# Mutating a nanobody against aminoglycoside 2'-N-acetyltransferase I

The target is aminoglycoside 2'-N-acetyltransferase I from Streptoalloteichus. The site is a surface formed mainly by helices and loops, with both charged and nonpolar side chains.

Target sequence: MRTVRDEELTTAELAELRAFLDAAYDYEFGDEDWRHALGGWHVLGSVDGALVAHAAVIPRTLHSGSRAWRTGYVEAVGVRPDQRGHGHGRTVMLAAADHLRTTYELGALSAGPQNWAFYERLGWLRWTGPTFVEVNGERRRTTEDDGEVFVLPTPATGEFDQTAPLVCEWRSGDAW

Starting nanobody: EVQLVESGGGLVQAGGSLRLSCVASGITIDDRLMAWYRQPPGNERDWVATILGDYTGYADSVKGRFTVSRDNAKNTLYLQMNSLEPEDTATYYCWDQRKNIWGQGTLVTVSS

Backbone model:
Amino acid sequence: MRTVRDEELTTAELAELRAFLDAAYDYEFGDEDWRHALGGWHVLGSVDGALVAHAAVIPRTLHSGSRAWRTGYVEAVGVRPDQRGHGHGRTVMLAAADHLRTTYELGALSAGPQNWAFYERLGWLRWTGPTFVEVNGERRRTTEDDGEVFVLPTPATGEFDQTAPLVCEWRSGDAW
Amino acid sequence: EVQLVESGGGLVQAGGSLRLSCVASGITIDDRLMAWYRQPPGNERDWVATILGDYTGYADSVKGRFTVSRDNAKNTLYLQMNSLEPEDTATYYCWDQRKNIWGQGTLVTVSS
């Protein structure tokens, strides 16, 4: 496993990563998904010099009540299709979690129901409160994301209430 | 009531070794994400090591010198610290992620 900043990857390595993610997502990984995976850290798993797993940890700000957290938001989790079932996804996510605990006040990610048990077994906590995105100083409901956001506490998280509103900052594309 | 109680801290010379223990009560530590953190004097709390099942992860500053382990029968988390350096001086805490609880800490002082 390598954990590297975006700027430590060469143009060739970024092209390889994009091709890997395209394949891992059955070519349903778009340009906005790619853009969301940039600007932070990458955890890269390799076998014989070839990528088998990836997770990105991207800086975002999440809010609940008066609390704002510098958040390591996990994006672009993928395992090479022919390497699935070998624990690579678990390993890359545990390494990403170790990294975000040293850098951020909170970890967060969004996952569909087929992956909830996977993240719960890794110690991620499902947020049960309503989700929002903040647009121009106003909070807008993201009801389509309710129950699909997971958080990972760190020493700097402090107390939190999983049933309270959770607010992300706006970005183009999927808010969560 | 859930409690974590650390022990094993003390004064040690550089190059020495210590083994810290964290005894849990009110929870079973089997298959839980647990971690060791440390707080150097006047500084923020830093991550040291994580354990979940057979996975272990380490901060770069301690990799190769520190080993986290557990004994499920004794409900105890361990941190074996070898080749200690003065920079390892800190209060060491164990942490249970699921309950978000800490022990009281145990002080480690490494003298040159």
């Amino acid at each position: 496993m390598r954990t590297v900043r975006d700027e430590e990857l060469t143009t060739a390595e970024l092209a390889e990563l994009r091709a890997f993610l395209d394949a891992a997502y059955d070519y349903e990984f778009g340009d906005e998904d790619w853009r969301h995976a940039l600007g932070g850290w990458h955890v890269l798993g390799s076998v014989d010099g070839a990528l088998v797993a990836h997770a990105a940890v991207i800086p975002r700000t999440l809010h609940s009540g008066s609390r704002a957290w510098r958040t390591g938001y996990v994006e672009a989790v993928g395992v090479r299709p022919d390497q699935r079932g070998h624990g690579h996804g678990r390993t890359v996510m545990l390494a990403a979690a170790d990294h975000l605990r040293t850098t951020y006040e909170l970890g967060a990610l969004s996952a569909g129901p087929q992956n909830w048990a996977f993240y719960e077994r890794l110690g991620w906590l499902r947020w049960t409160g309503p989700t929002f995105v903040e647009v121009n100083g106003e909070r807008r409901r993201t009801t389509e994301d309710d129950g699909e956001v997971f958080v990972l506490p760190t020493p700097a998280t402090g107390e939190f209430d999983q049933t309270a509103p959770l607010v992300c900052e706006w970005r183009s594309g999927d808010a969560w | 009531e859930v409690q974590l109680v650390e022990s094993g801290g003390g004064l040690v010379q550089a190059g020495g070794s210590l083994r810290l223990s964290c005894v849990a009560s009110g929870i079973t530590i089997d298959d839980r994400l647990m971690a060791w953190y440390r707080q150097p004097p006047g500084n923020e709390r830093d991550w040291v090591a994580t354990i979940l099942g057979d996975y272990t992860g380490y901060a770069d500053s301690v990799k190769g010198r520190f080993t986290v382990s557990r004994d499920n029968a004794k409900n105890t988390l361990y941190l074996q610290m070898n080749s200690l350096e003065p920079e390892d001086t800190a209060t060491y805490y164990c942490w249970d992620q699921r309950k978000n609880i800490w022990g009281q800490g145990t002080l480690v002082t490494v003298s040159s």

The target's helices present Arg90, Leu94, Asp98, Arg101 and Leu122, while its loops contribute Gly123 and Pro155. All structures and binding effects here are computed rather than measured, so they may be mistaken. Each variant is made from, and compared with, the working design, meaning the best one so far.

## T50K

Thr50, in the binder's CDR2 loop, hydrogen-bonds to target Asp98. What happens when it becomes lysine?

Predicted binding is greatly reduced, and the variant has no reliable placement on the target. Although lysine could pair with aspartate, it may be too long for a space that threonine already spans.

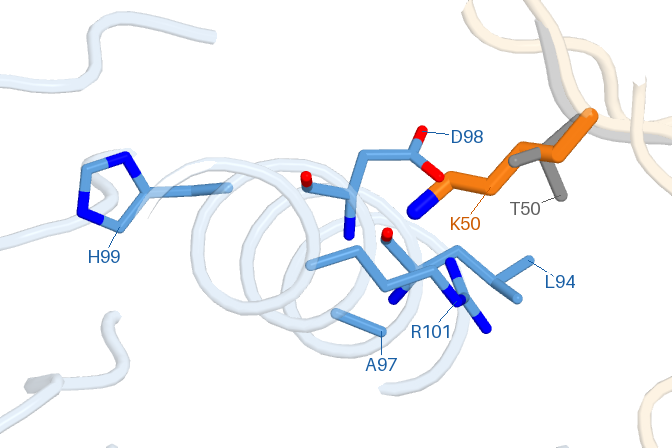
T50K overlaid on the earlier pose, with the old side chain gray, the new one orange, and target Leu94, Ala97, Asp98, His99 and Arg101 blue. Here and below, any dashes link polar atoms that lie close in one sampled model; the description keeps to bonds found in a majority of the models.

## L52G

The binder's Leu52, in CDR2, rests against target Leu122, and its backbone hydrogen-bonds to target Arg90. How does glycine fare?

It sharply reduces predicted binding, leaving the pose uncertain. Glycine could still make a backbone bond, so lost nonpolar contact or a floppier loop is the likelier cause.

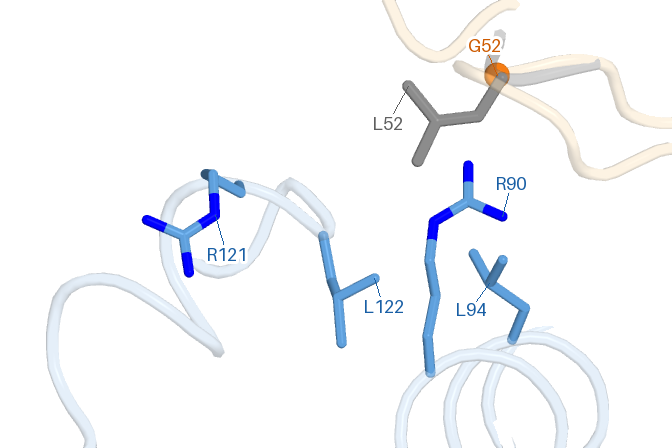
L52G overlaid on the earlier pose, near target Arg90, Leu94 and Leu122.

## Y55N

Tyr55 of CDR2 lies against target Leu94 and Asp98 and hydrogen-bonds to the latter. What does asparagine do here?

Predicted binding is reduced. No dependable pose emerges, but asparagine probably lacks the reach and broad surface of the tyrosine ring.

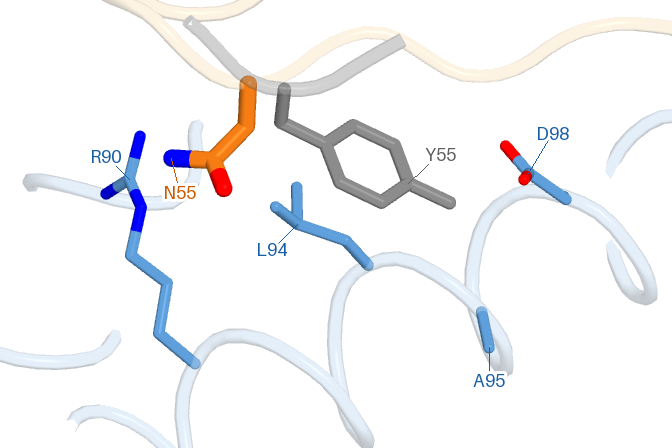
Y55N with target Arg90, Leu94, Ala95 and Asp98.

## N100L

Asn100, in the binder's CDR3, only grazes target Gly158. What follows from a mutation to leucine?

Predicted binding is greatly improved, and N100L joins the working design. Leu100 settles against target Pro153, whose nonpolar ring likely suits leucine better than a polar amide. Elsewhere, binder Thr50 gains packing against target Asp98, and binder Gln97 trades a hydrogen bond to the target's Gly123 backbone for one to Arg101. These shifts may contribute too.

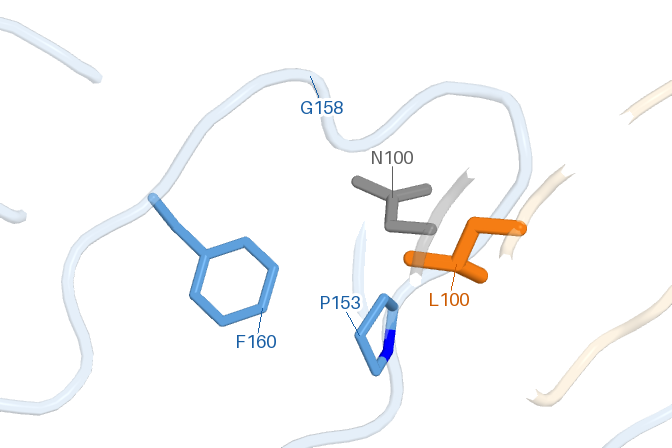
N100L with target Pro153, Gly158 and Phe160.

## L33K

Leu33 of CDR1 leans on target Arg101. How does lysine compare?

The mutation strongly reduces predicted binding, and the binder cannot be placed with confidence. A positive charge beside arginine is plausibly repelled, and leucine's compact shape may also matter.

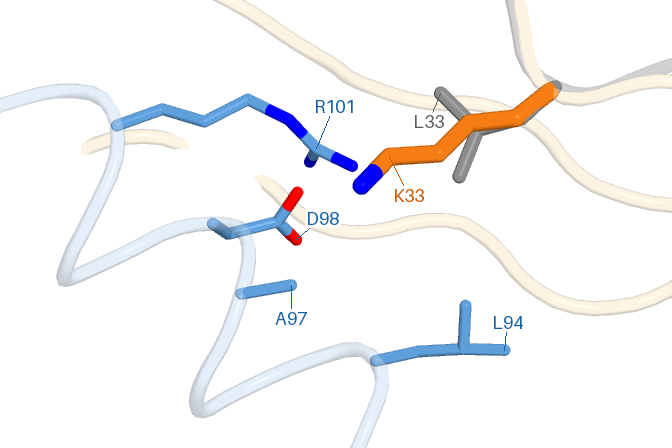
L33K overlaid on the earlier pose, near target Leu94, Asp98 and Arg101.

## Q97E

Gln97 of CDR3 now hydrogen-bonds to the target's Arg101 and Leu122 backbone. What is the effect of glutamate, similar in shape but negatively charged?

Predicted binding is much reduced. Glu97 sits against target Gly123 with neither hydrogen bond, while binder Thr50 and Trp95 lose their packing against target Asp98 and Arg101, respectively. Glutamine can both donate and accept hydrogen bonds, whereas charged glutamate only accepts, which may outweigh any attraction to arginine.

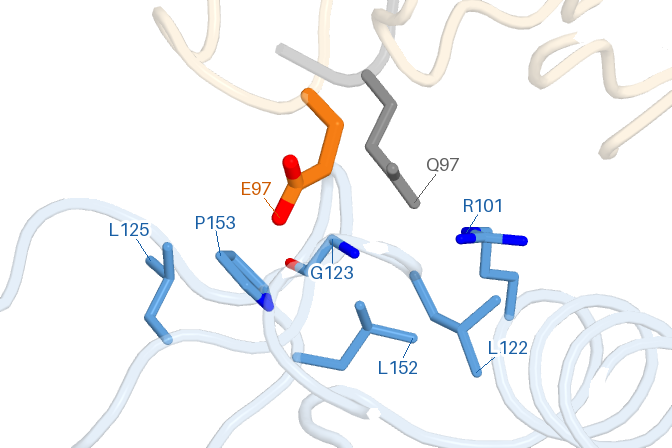
Q97E with target Arg101, Leu122 and Gly123.

## Y55K

In the working design, Tyr55 touches target Thr91 and Leu94 and hydrogen-bonds to the target's Asp98 and Ala95 backbone. What if lysine takes its place?

A large reduction in predicted binding follows, with no trustworthy pose. Lysine complements the aspartate's charge, but its flexible chain is probably a poor substitute for a flat ring against the helix.

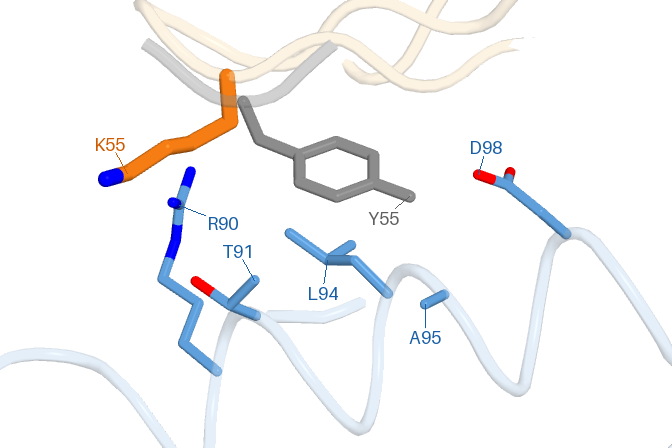
Y55K overlaid on the earlier pose, near target Thr91, Leu94, Ala95 and Asp98.

## Y55G

How does the binder respond when that same Tyr55, lying along the target helix from Thr91 to Asp98, becomes glycine?

Predicted binding is severely reduced, and the pose is unresolved. With no side chain, glycine presumably gives up both the ring's packing and the hydroxyl's bonding.

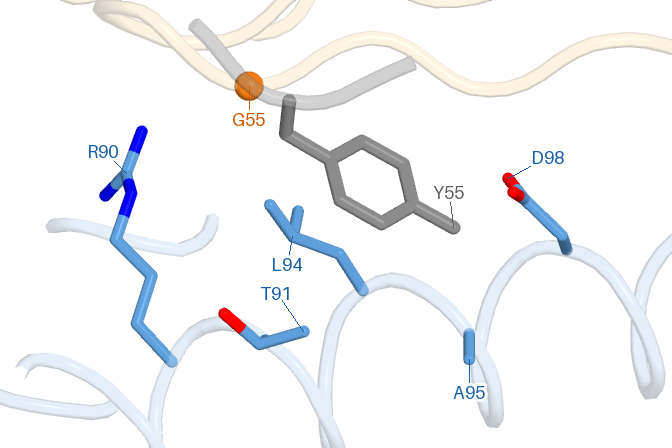
Y55G with target Thr91, Leu94, Ala95 and Asp98.

## G57S

Gly57 of CDR2 makes only glancing contact with target Asp98. What does serine change?

It reduces predicted binding by a wide margin. Ser57 forms a hydrogen bond to Asp98, but the backbone bond from binder Leu52 to target Arg90 disappears. The added side chain may shift CDR2, so that the new bond costs more than it brings.

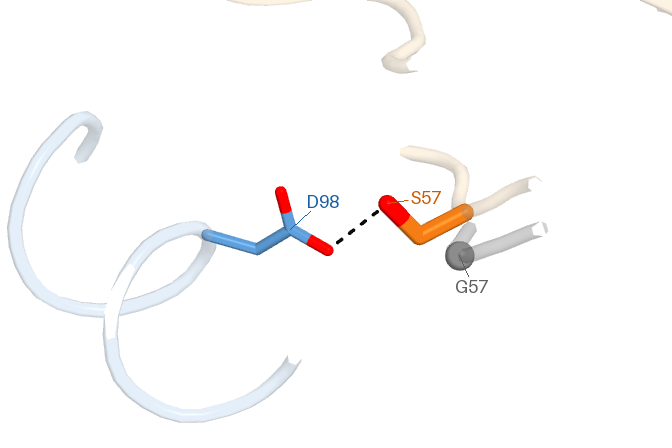
G57S with target Asp98.

## T50D

Binder Thr50 now both presses against target Asp98 and hydrogen-bonds to it. How does aspartate perform in its place?

Predicted binding is heavily reduced, with no convincing pose. The size is similar, so the likely problem is replacing a hydrogen-bond donor with a negative charge facing another.

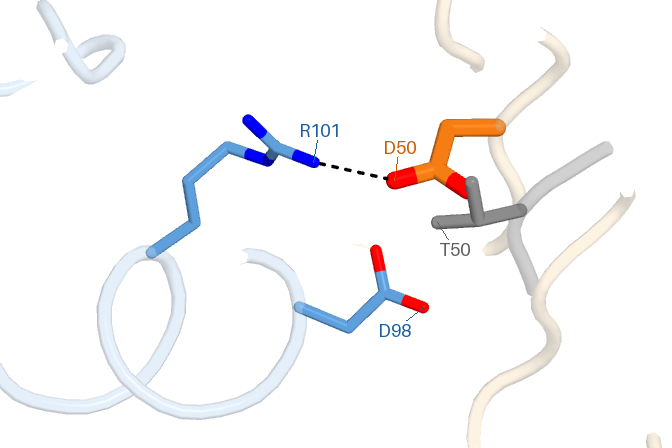
T50D with target Asp98 and Arg101.

## L52P

The working design's Leu52 contacts target Leu94 and keeps its backbone bond to target Arg90. What happens with proline?

This variant shows greatly reduced predicted binding and no settled placement. Proline restricts the backbone, lacks an amide hydrogen and has less reach than leucine, any of which could upset the fit.

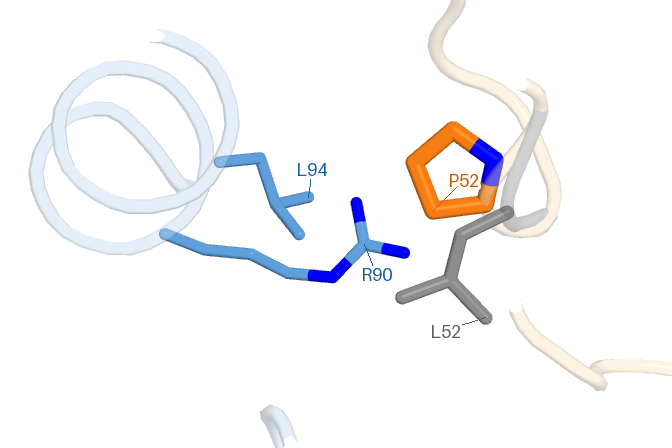
L52P overlaid on the earlier pose, near target Arg90 and Leu94.

## T50K again

Binder Thr50 still bonds to target Asp98, but the working design now carries Leu100. How does lysine at position 50 fare in this setting?

Once more, predicted binding is sharply reduced and the pose is uncertain. The gain in CDR3 apparently cannot offset a poor fit in CDR2.

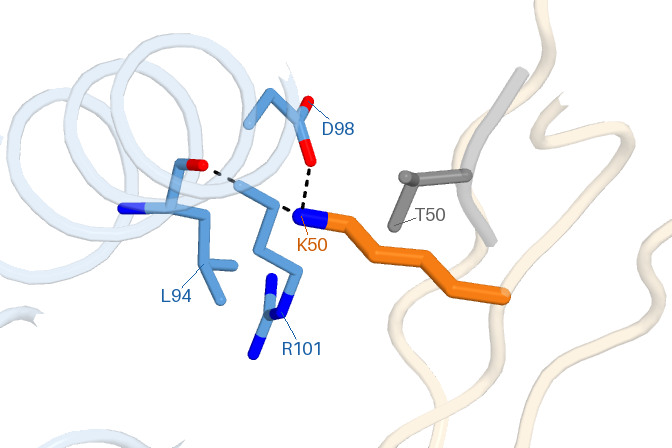
T50K with target Leu94, Asp98 and Arg101.

## Y55I

Binder Tyr55 combines packing against target Thr91 and Leu94 with hydrogen bonds to target Ala95 and Asp98. What does nonpolar isoleucine do?

Predicted binding is strongly reduced, and no reliable pose is found. Together with asparagine, lysine and glycine, this suggests that neither polarity nor hydrophobicity alone replaces tyrosine.

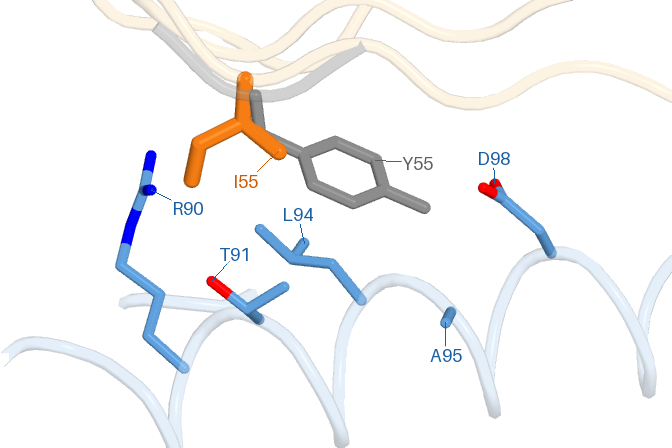
Y55I overlaid on the earlier pose, near target Thr91, Leu94, Ala95 and Asp98.

## L33Y

What results when binder Leu33, resting on target Arg101, is mutated to tyrosine?

Predicted binding is greatly reduced. Yet Tyr33 keeps that packing and adds hydrogen bonds to target Asp98 and Arg101, while binder Gln97 regains its bond to the target's Gly123 backbone. The contacts do not explain the loss, though burying a larger, more polar group may be costly.

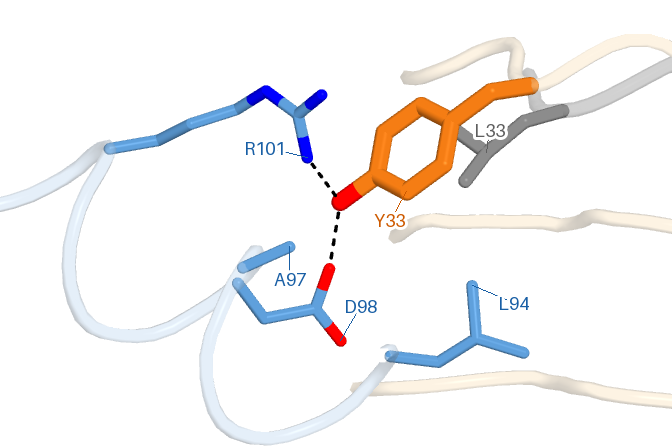
L33Y with target Leu94, Ala97, Asp98 and Arg101.

## L52F

Binder Leu52 meets target Leu94 with its side chain and target Arg90 with its backbone. How does phenylalanine compare?

It improves predicted binding by a wide margin, and L52F enters the working design. Phe52 keeps the backbone bond and lies against both Leu94 and Leu122 of the target. Its broad ring probably covers this nonpolar patch more fully than leucine, let alone glycine or proline.

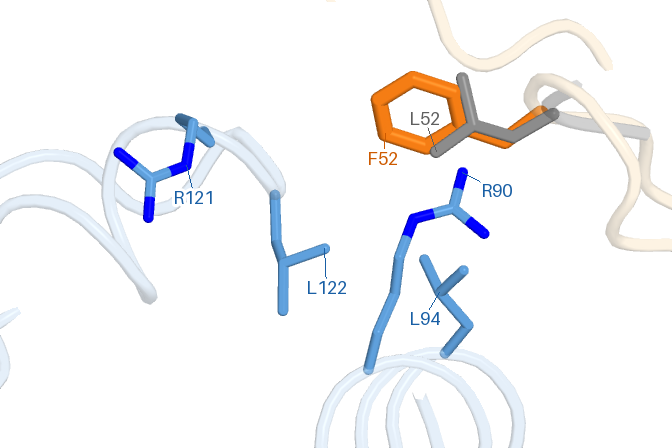
L52F with target Arg90, Leu94, Arg121 and Leu122.

## T50Y

With Phe52 in place, binder Thr50 still touches and hydrogen-bonds to target Asp98. What about tyrosine, which also carries a hydroxyl?

Predicted binding is much reduced, and the binder's position becomes uncertain. Tyrosine holds its hydroxyl far from the backbone and, like lysine, is probably too large here.

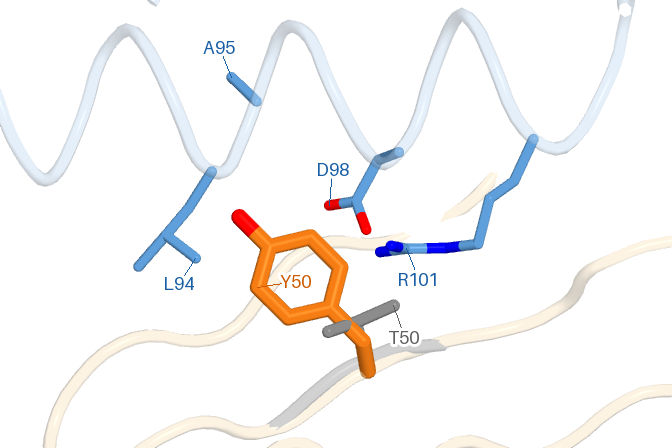
T50Y overlaid on the earlier pose, near target Leu94, Asp98 and Arg101.

## The final design and what the target favors

The best design carries N100L and L52F. Its predicted binding is greatly improved over the start, and its interface is modelled with confidence.

Final sequence: EVQLVESGGGLVQAGGSLRLSCVASGITIDDRLMAWYRQPPGNERDWVATIFGDYTGYADSVKGRFTVSRDNAKNTLYLQMNSLEPEDTATYYCWDQRKLIWGQGTLVTVSS

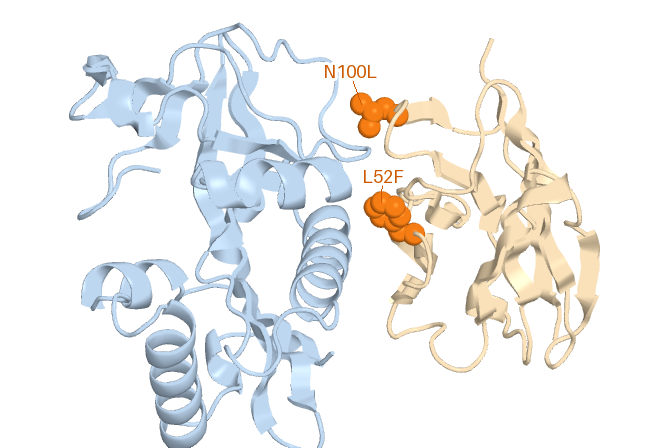
The final complex, with the target pale blue, the binder pale orange and the mutated side chains as orange spheres.

The predictions favor nonpolar side chains on the target's nonpolar patches: phenylalanine at binder position 52 against Leu94 and Leu122, and leucine at binder position 100 against Pro153.

Around the target's charged residues, they favor neutral partners of the appropriate size. Target Asp98 is met by the small hydroxyl-bearing Thr50 and the aromatic Tyr55 of the binder, with glycine preferred to serine at position 57. Target Arg101 is met by the binder's compact Leu33 and the amide of Gln97. Binder Tyr37, Trp95 and Trp102 surround target Pro155, and binder Trp47 lies against target Asp98 and Thr102, though no variant tests these aromatics.

The predictions disfavor new charges at binder positions 33, 50, 55 and 97, even seemingly complementary ones. They also argue against extra bulk at 33 or 50, glycine or proline at 52, and giving up Tyr55. An added hydrogen bond, as in G57S and L33Y, does not by itself improve predicted binding.